# Side-chain swaps in a minibinder against 4'-phosphopantetheinyl transferase

The starting design is a helical minibinder of 72 residues, set against a 4'-phosphopantetheinyl transferase from Cyanobacteriota.

Target sequence: MIWQKPPEHLNLGQFDVHIWQVNLDAIASLHGHAIAVSEDWLSSDERSRADRFKFEHLKQRFIAGRGFLRSLLARYLHTNPEALEFQYASHGKPFLKDSAIQFNLAHSEHLALYAVTLDRAVGIDIEHRRTVDQLEKLVQRFFRPSEARTIEAEPELFFEYWTCKEAFLKATGTGLSKLQELEIDRTRLKTIPREARSQQWHLEKVPINDQFVSAIVVEKNCSKLELSYFLEQSE

Starting binder sequence: GEEEQAERNKRQGMSVMRFLLEMLVKELDVESIEYPGSEAYDFFLQIVADFIKEDINYTMTLDELAEEVKKL

Predicted complex (target, then binder):
Amino acid sequence: MIWQKPPEHLNLGQFDVHIWQVNLDAIASLHGHAIAVSEDWLSSDERSRADRFKFEHLKQRFIAGRGFLRSLLARYLHTNPEALEFQYASHGKPFLKDSAIQFNLAHSEHLALYAVTLDRAVGIDIEHRRTVDQLEKLVQRFFRPSEARTIEAEPELFFEYWTCKEAFLKATGTGLSKLQELEIDRTRLKTIPREARSQQWHLEKVPINDQFVSAIVVEKNCSKLELSYFLEQSE
Amino acid sequence: GEEEQAERNKRQGMSVMRFLLEMLVKELDVESIEYPGSEAYDFFLQIVADFIKEDINYTMTLDELAEEVKKL
Repeated sequence: MIWQKPPEHLNLGQFDVHIWQVNLDAIASLHGHAIAVSEDWLSSDERSRADRFKFEHLKQRFIAGRGFLRSLLARYLHTNPEALEFQYASHGKPFLKDSAIQFNLAHSEHLALYAVTLDRAVGIDIEHRRTVDQLEKLVQRFFRPSEARTIEAEPELFFEYWTCKEAFLKATGTGLSKLQELEIDRTRLKTIPREARSQQWHLEKVPINDQFVSAIVVEKNCSKLELSYFLEQSE
Repeated sequence: GEEEQAERNKRQGMSVMRFLLEMLVKELDVESIEYPGSEAYDFFLQIVADFIKEDINYTMTLDELAEEVKKL
């Protein structure tokens, strides 16, 4: 098992990529109301977004997920969670202005993943395995022909390809319009958009369990990346 | 008949729409951006609308899609 207990003191070196796994339903307070603690850390815009959720369990997962993000980044930055001021790229990716900390997050069902690194682009994605209605039409529309043929022959590979593509798009800050310019061969980046070719990229699967598929893409701007996998448990 | 096919198209369109919208919400991570005001958000909603219209033969407006996003 590559998932390890988080260290008491967080140190992020220039080659490090830290990947965190969290069960959003398990980040409850000792009395089952993590919402009260995490919600106090959220900005007014984040609280407004929480209020837009129609279903309470989705609202609670959003609050828990954003609260953990703030707590996590505050630990790396030695500041208070409520003091963090997120800005958003044109496609919605949050970032911290004037910080070397780069991060990305993804969630599916009760699980959330957070990737944190220094001075390099990062994107992470996670998906719950499920049947996909109209799979053939979807892959023919949004994927390269070679990918569509592979997925049509092995439909269970759809989420393997999708998470790789999404992790790449999130890392590069490119929109979904670039899906056809990106080609994955299993977990290898076979073809990438022209504007991303000035950099090198590392693509890797993130092992979760049989029910989830996940991938991370990291800008390869150094000779060696050190990936560490932390499993946060509520205790 | 045509009514039965239209109902099938609606069910399939709603299922695929929900799947694509769920992917959008998770991937855009748009915390401070109003869904209907973002160019990236509107662009993706248009892609979803075009797909279900052209490939599933079911029509949804961007306003209808935005209302479905609130359920995610």

The binder's first two helices lay Phe19, Leu20, Ile47 and Phe51 on a hydrophobic patch around target Leu138 and Phe142. The end of the first helix meets charged target residues, including Arg49, Asp125, Glu127 and Lys170.

All structures and binding outcomes here are computed, and none has been checked by experiment. Each variant is made from, and compared with, the best design so far, called the parent sequence.

## Met23Lys and Glu27Tyr

This pair is a predicted loss for binding. In the parent sequence, Met23 rests on target Trp162 and Glu127, while Glu27 pairs with target Lys170. The variant cannot be placed reliably; a charge at a packing position may be responsible, but neither swap is isolated here.

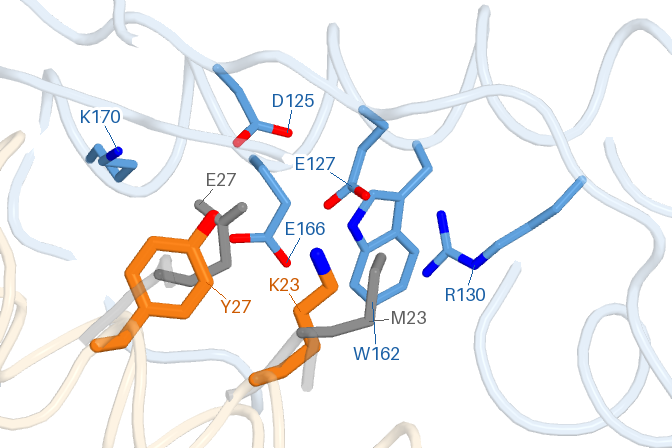
Met23Lys and Glu27Tyr overlaid on the parent pose near target Trp162 and Lys170, with old side chains gray, new ones orange and target residues blue. The close-ups each come from a single predicted structure, whose polar contacts are dashed; only those that persist from model to model count as bonds in the text.

## Met23Lys and Glu31Leu

When modelled, these swaps hurt binding severely. Lysine again replaces the methionine against target Trp162, and leucine replaces a glutamate touching target Phe62. No dependable pose emerges, so the recurring lysine is only a suspect.

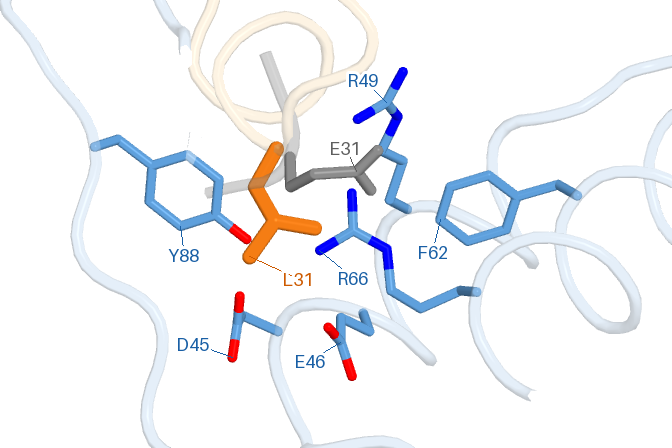
Glu31Leu overlaid on the parent pose near target Arg49, Phe62 and Arg66.

## Ser32Pro and Leu72Pro

In this model, the prolines appear to leave the binder worse at binding the target. Binder Ser32 originally lies against target Tyr88, whereas Leu72 only grazes target Phe53 and Leu58. Proline restricts the backbone and may distort a loop, though the new arrangement is uncertain.

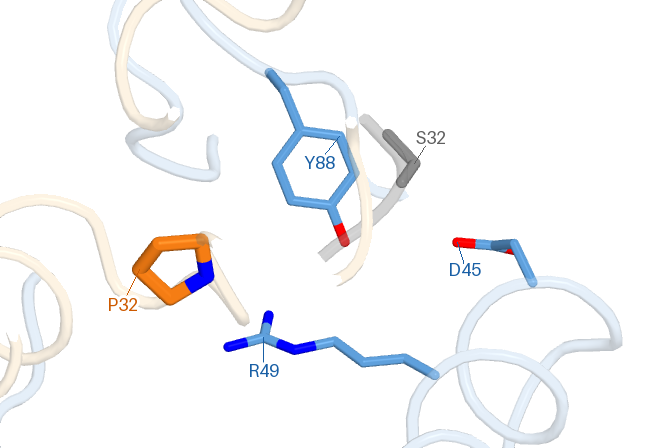
Ser32Pro overlaid on the parent pose near target Asp45, Arg49 and Tyr88.

## Glu27Tyr and Glu31Met

In a word, the prediction for this pair is worse. The swaps remove binder glutamates that meet target Lys170 and Phe62, respectively. Without a trustworthy pose, the contacts cannot show which change matters.

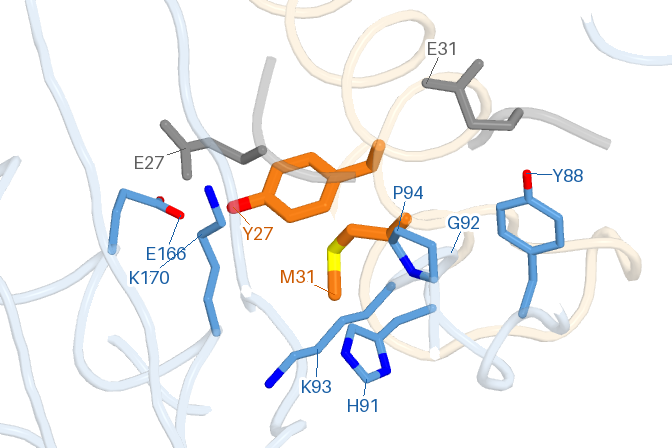
Glu27Tyr and Glu31Met overlaid on the parent pose near target Tyr88, Glu166 and Lys170.

## Val30Gln

Val30Gln is expected to weaken binding. Binder Val30 hydrogen-bonds to target Arg49 through its backbone, which glutamine could also do. The variant's placement is unresolved, and the loss remains unexplained.

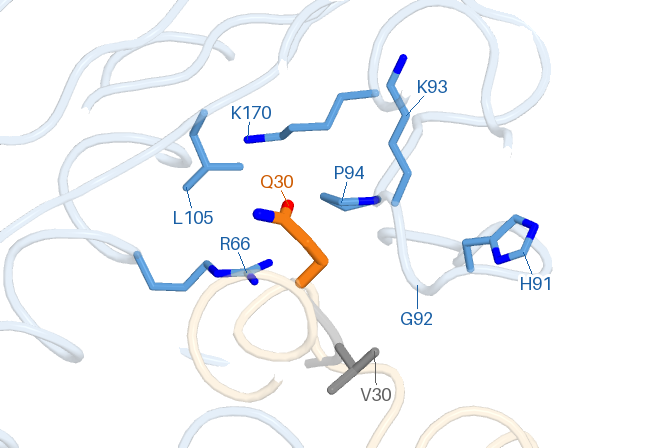
Val30Gln with target Arg66, Leu105 and Lys170.

## Met23Leu and Phe51Tyr

Together these swaps amount to a large predicted loss. Binder Met23 originally meets target Trp162, and Phe51 nests among target Lys137, Leu138, Arg141 and Phe142. Leucine's branching or tyrosine's hydroxyl may fit poorly, but no reliable structure distinguishes these possibilities.

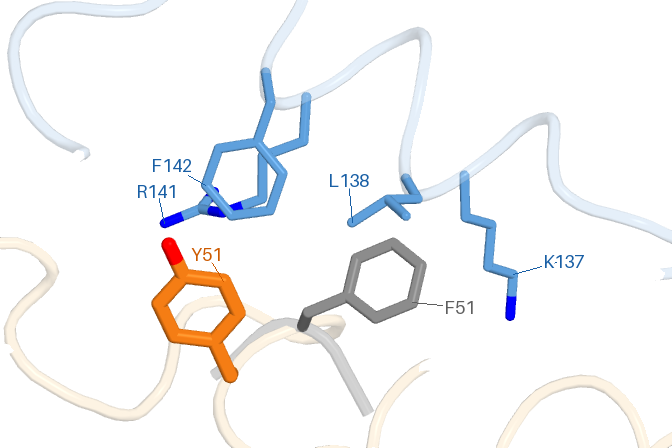
Phe51Tyr with target Lys137, Leu138, Arg141 and Phe142.

## Val16Ser and Val30Glu

Evaluated computationally, this pair helps binding greatly. The binder shifts, and Glu30 lies against target Ala106 and His107, hydrogen-bonds to the histidine's backbone and side chain, and forms a salt bridge with target Lys170. Binder Lys26 gains a salt bridge to target Asp125, while Ser16 touches target Asp133 and Gln134 more lightly than valine does.

The polar network plausibly outweighs repulsion between Glu30 and target Asp125, although this variant cannot apportion the credit. Both swaps enter the parent sequence.

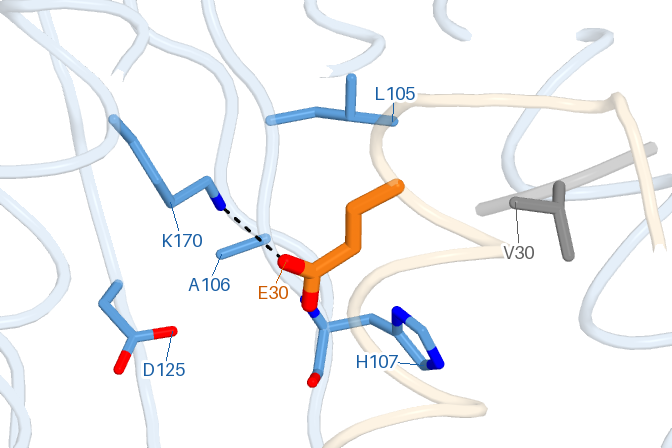
Val30Glu near target His107, Asp125 and Lys170, with the old binder overlaid on the new pose.

## Ser15Asn and Glu30Trp

In the model, these swaps leave the binder far worse at binding. They replace the serine bonded to target Asp133 and the glutamate bonded to target His107 and Lys170. The pose is uncertain, but bulky, uncharged tryptophan cannot preserve the salt bridge.

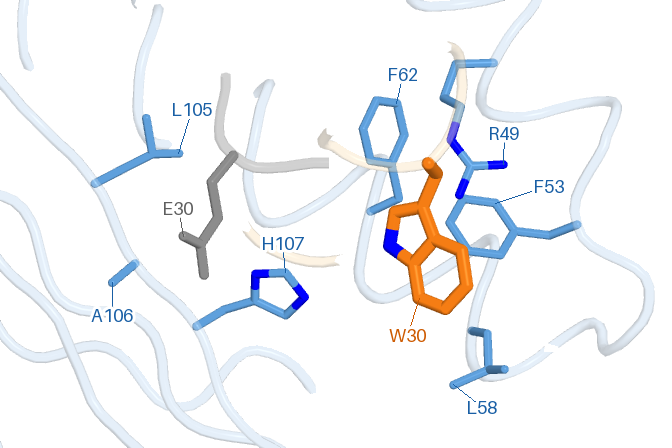
Glu30Trp overlaid on the parent pose near target Arg49, Phe62 and His107.

## Lys26Ala

The computed verdict on Lys26Ala is much worse. Binder Lys26 pairs with target Asp125 and Glu127 and leans on His107. Alanine has neither the reach nor the charge for this acidic patch, which probably explains why no convincing pose emerges.

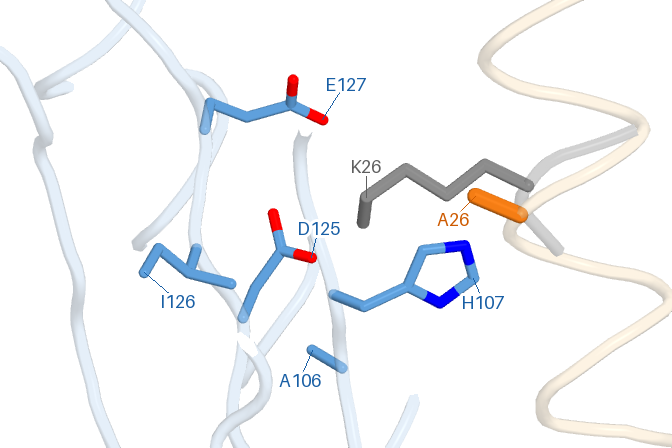
Lys26Ala with target His107, Asp125 and Glu127.

## Glu30Met

Glu30Met is expected to weaken binding sharply. Methionine roughly matches glutamate in length but lacks the carboxylate that engages target His107 and Lys170. Although the variant's placement is unclear, this single swap suggests that filling the space is insufficient.

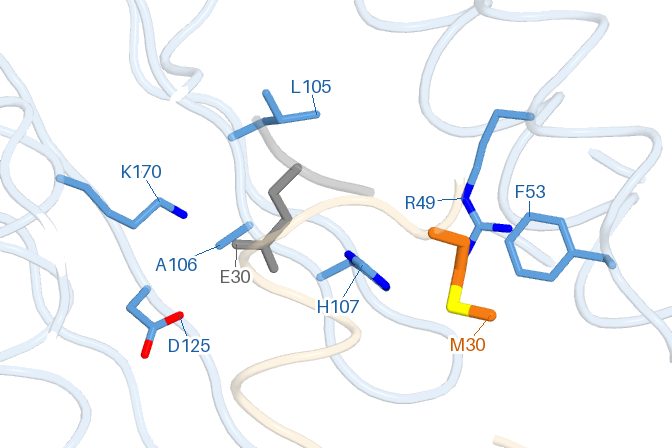
Glu30Met overlaid on the parent pose near target His107, Asp125 and Lys170.

## Val25Phe

This swap is a large loss for predicted binding. Binder Val25 only brushes target Arg49, so lost contacts hardly explain it. The larger ring might crowd its surroundings, but there is no secure pose to confirm this.

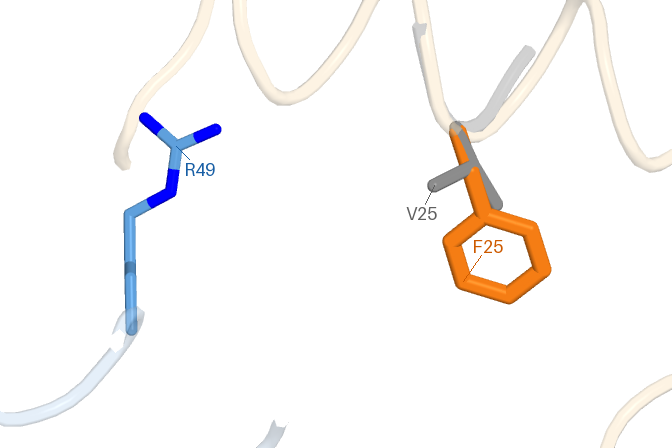
Val25Phe with target Arg49.

## Glu30Val and Tyr35Glu

Modelled together, these swaps hurt binding badly. Valine cannot keep Glu30's bonds to target His107 and Lys170, and binder position 35 loses the ring that rests on target Arg52. Either could contribute, and the variant has no well-defined placement.

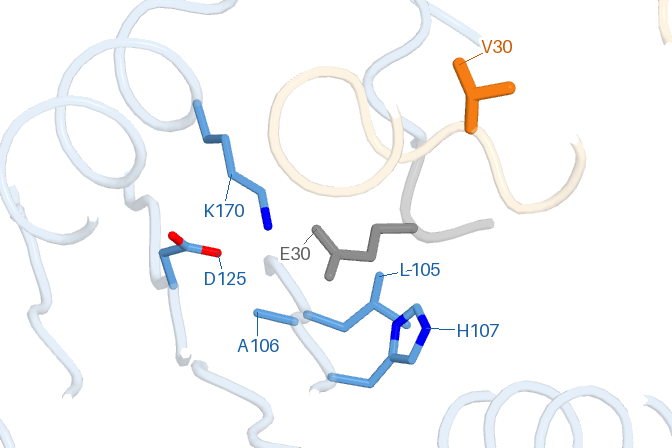
Glu30Val overlaid on the parent pose near target His107, Asp125 and Lys170.

## Ile56Phe

In this model, Ile56Phe appears to make the binder better at binding the target. Isoleucine, on the second helix, scarcely reaches target Gln134 and Lys137, whereas phenylalanine settles against both, probably covering their aliphatic stems. Elsewhere, binder Ile33 gains contact with target Arg49 and Phe62. Phe56 is carried forward in the parent sequence.

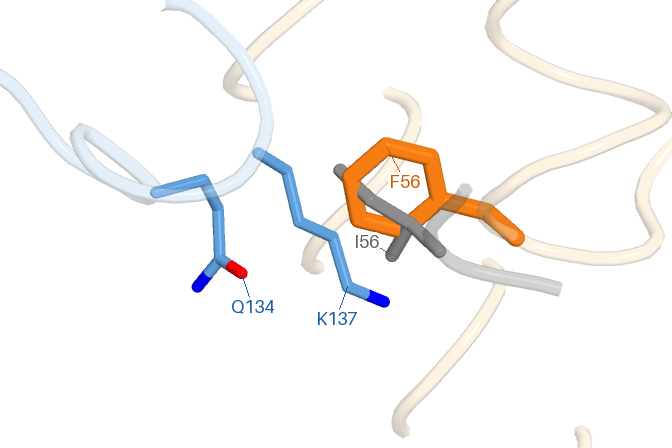
Ile56Phe with target Gln134 and Lys137.

## Val25Asp and Phe56Gln

Put briefly, the prediction is far worse. Binder Asp25 gains a salt bridge to target Arg49, which valine only skims, but Gln56 gives up the ring's hold on target Gln134 and Lys137. The cost may come from that lost packing, from aspartate's poor fit in helices, or from both.

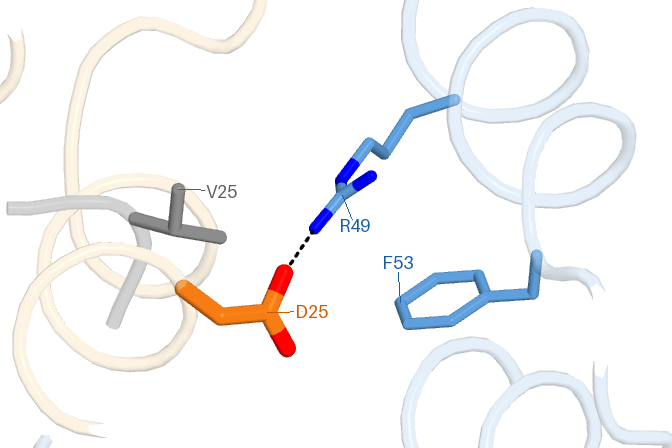
Val25Asp with target Arg49 and Phe53.

## Ile33Lys

Ile33Lys is expected to weaken binding greatly. In the binder's loop, isoleucine fits among target Glu46, Arg49, Phe62 and Arg66, whereas lysine finds no lasting partner. A positive charge probably suits this arginine-flanked site poorly.

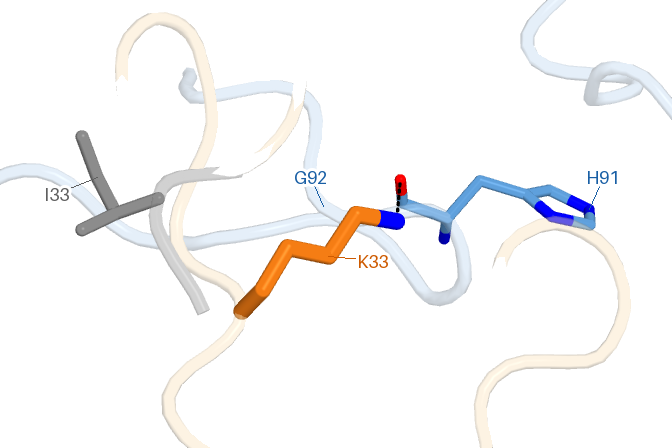
Ile33Lys near target His91 and Gly92, with the old binder overlaid on the new pose.

## Glu30Val and Phe43His

This combination reads as a loss for predicted binding. Binder position 30 trades its network with target His107 and Lys170 for a backbone hydrogen bond to target Arg49, and binder Lys26 loses its bridge to target Asp125. His43 also makes fainter contact with target Ser177 than phenylalanine does, so both swaps may contribute.

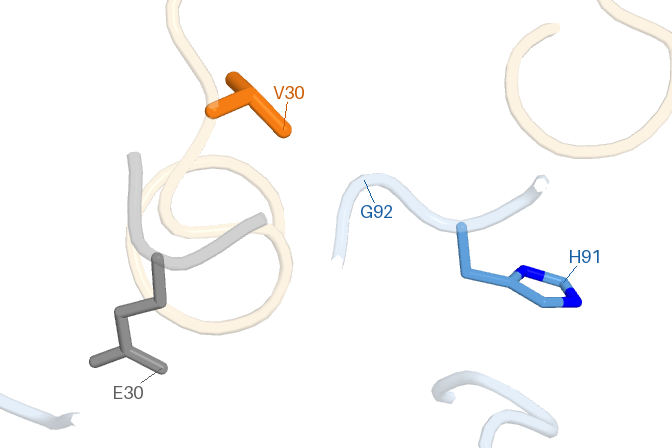
Glu30Val near target His91 and Gly92, with the old binder overlaid on the new pose.

## Glu27Tyr

Evaluated alone, Glu27Tyr neither clearly helps nor hurts computed binding. Tyrosine removes a negative charge near target Glu166 and lies against target Lys170, which also gains a salt bridge from binder Glu31. Losses elsewhere, including binder Phe19's contact with target Trp162, may offset these gains. The parent sequence keeps Glu27.

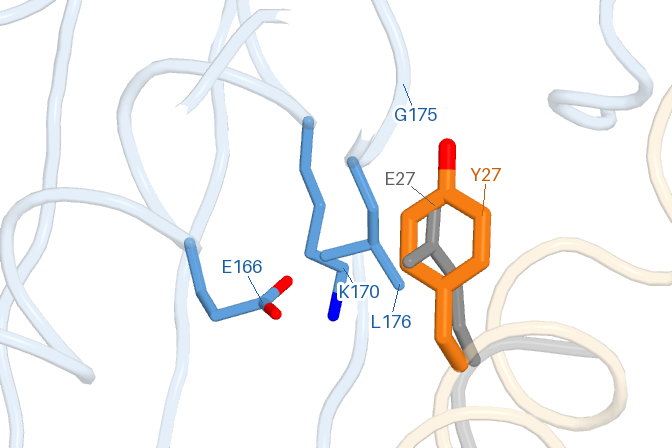
Glu27Tyr with target Glu166, Lys170, Gly175 and Leu176.

## Phe44Ile

In the model, Phe44Ile leaves the binder much worse at binding. Phenylalanine, on the second helix, spans target Leu176 and Ser177, while isoleucine retains only Leu176. Binder Met23 and Lys26 also lose their packing against target Glu127, suggesting that the smaller side chain changes how the first helix sits.

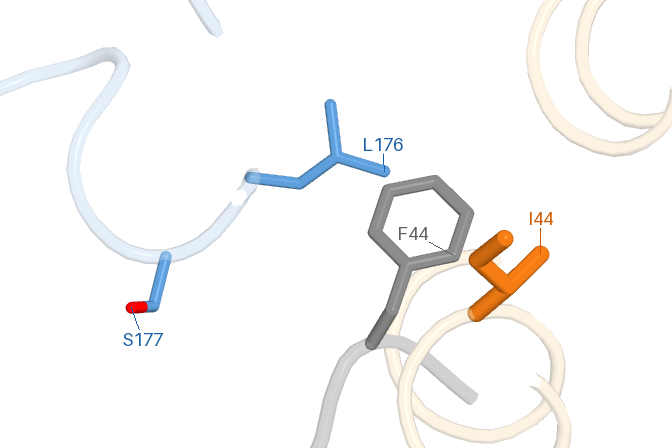
Phe44Ile with target Leu176 and Ser177.

## The design carrying Val16Ser, Val30Glu and Ile56Phe

The best design overall combines these swaps. Its interface is modelled with confidence, and its predicted binding is far better than that of the starting design.

Final binder sequence: GEEEQAERNKRQGMSSMRFLLEMLVKELDEESIEYPGSEAYDFFLQIVADFIKEDFNYTMTLDELAEEVKKL

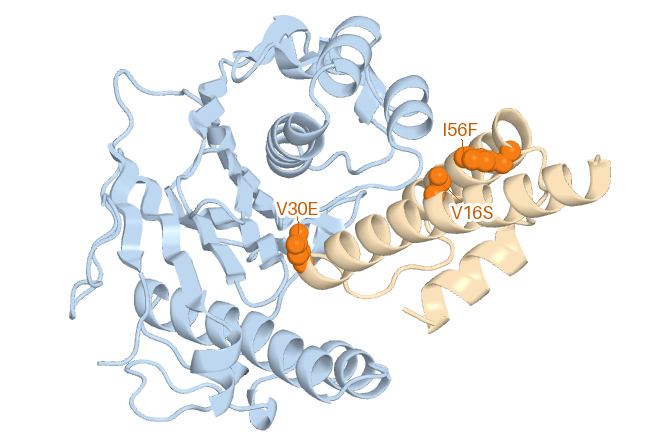
The whole final complex, with the target pale blue, the binder pale orange and the side chains from Val16Ser, Val30Glu and Ile56Phe as orange spheres.

## What this target wants from a binder

The predictions favor complementary charges at the end of the binder's first helix: lysine at 26 for target Asp125 and Glu127, and glutamate at 30 for target His107 and Lys170.

Elsewhere they favor well-fitted hydrophobic side chains: isoleucine at 33 against target Phe62, phenylalanine at 44 across target Leu176 and Ser177, and phenylalanine at 56 against target Gln134 and Lys137. Binder Phe19, Leu20, Met23, Ile47 and Phe51 cover the surface around target Leu138, Phe142 and Trp162, although no variant isolates their contributions. Binder position 27 accepts either glutamate or tyrosine in the final background.

The predictions argue against removing the binder's charges at 26 or 30, placing lysine at 33, shrinking 44 to isoleucine, or enlarging Val25 to phenylalanine. More tentatively, since the evidence comes from paired swaps, they also disfavor replacing Met23 or putting proline at 32.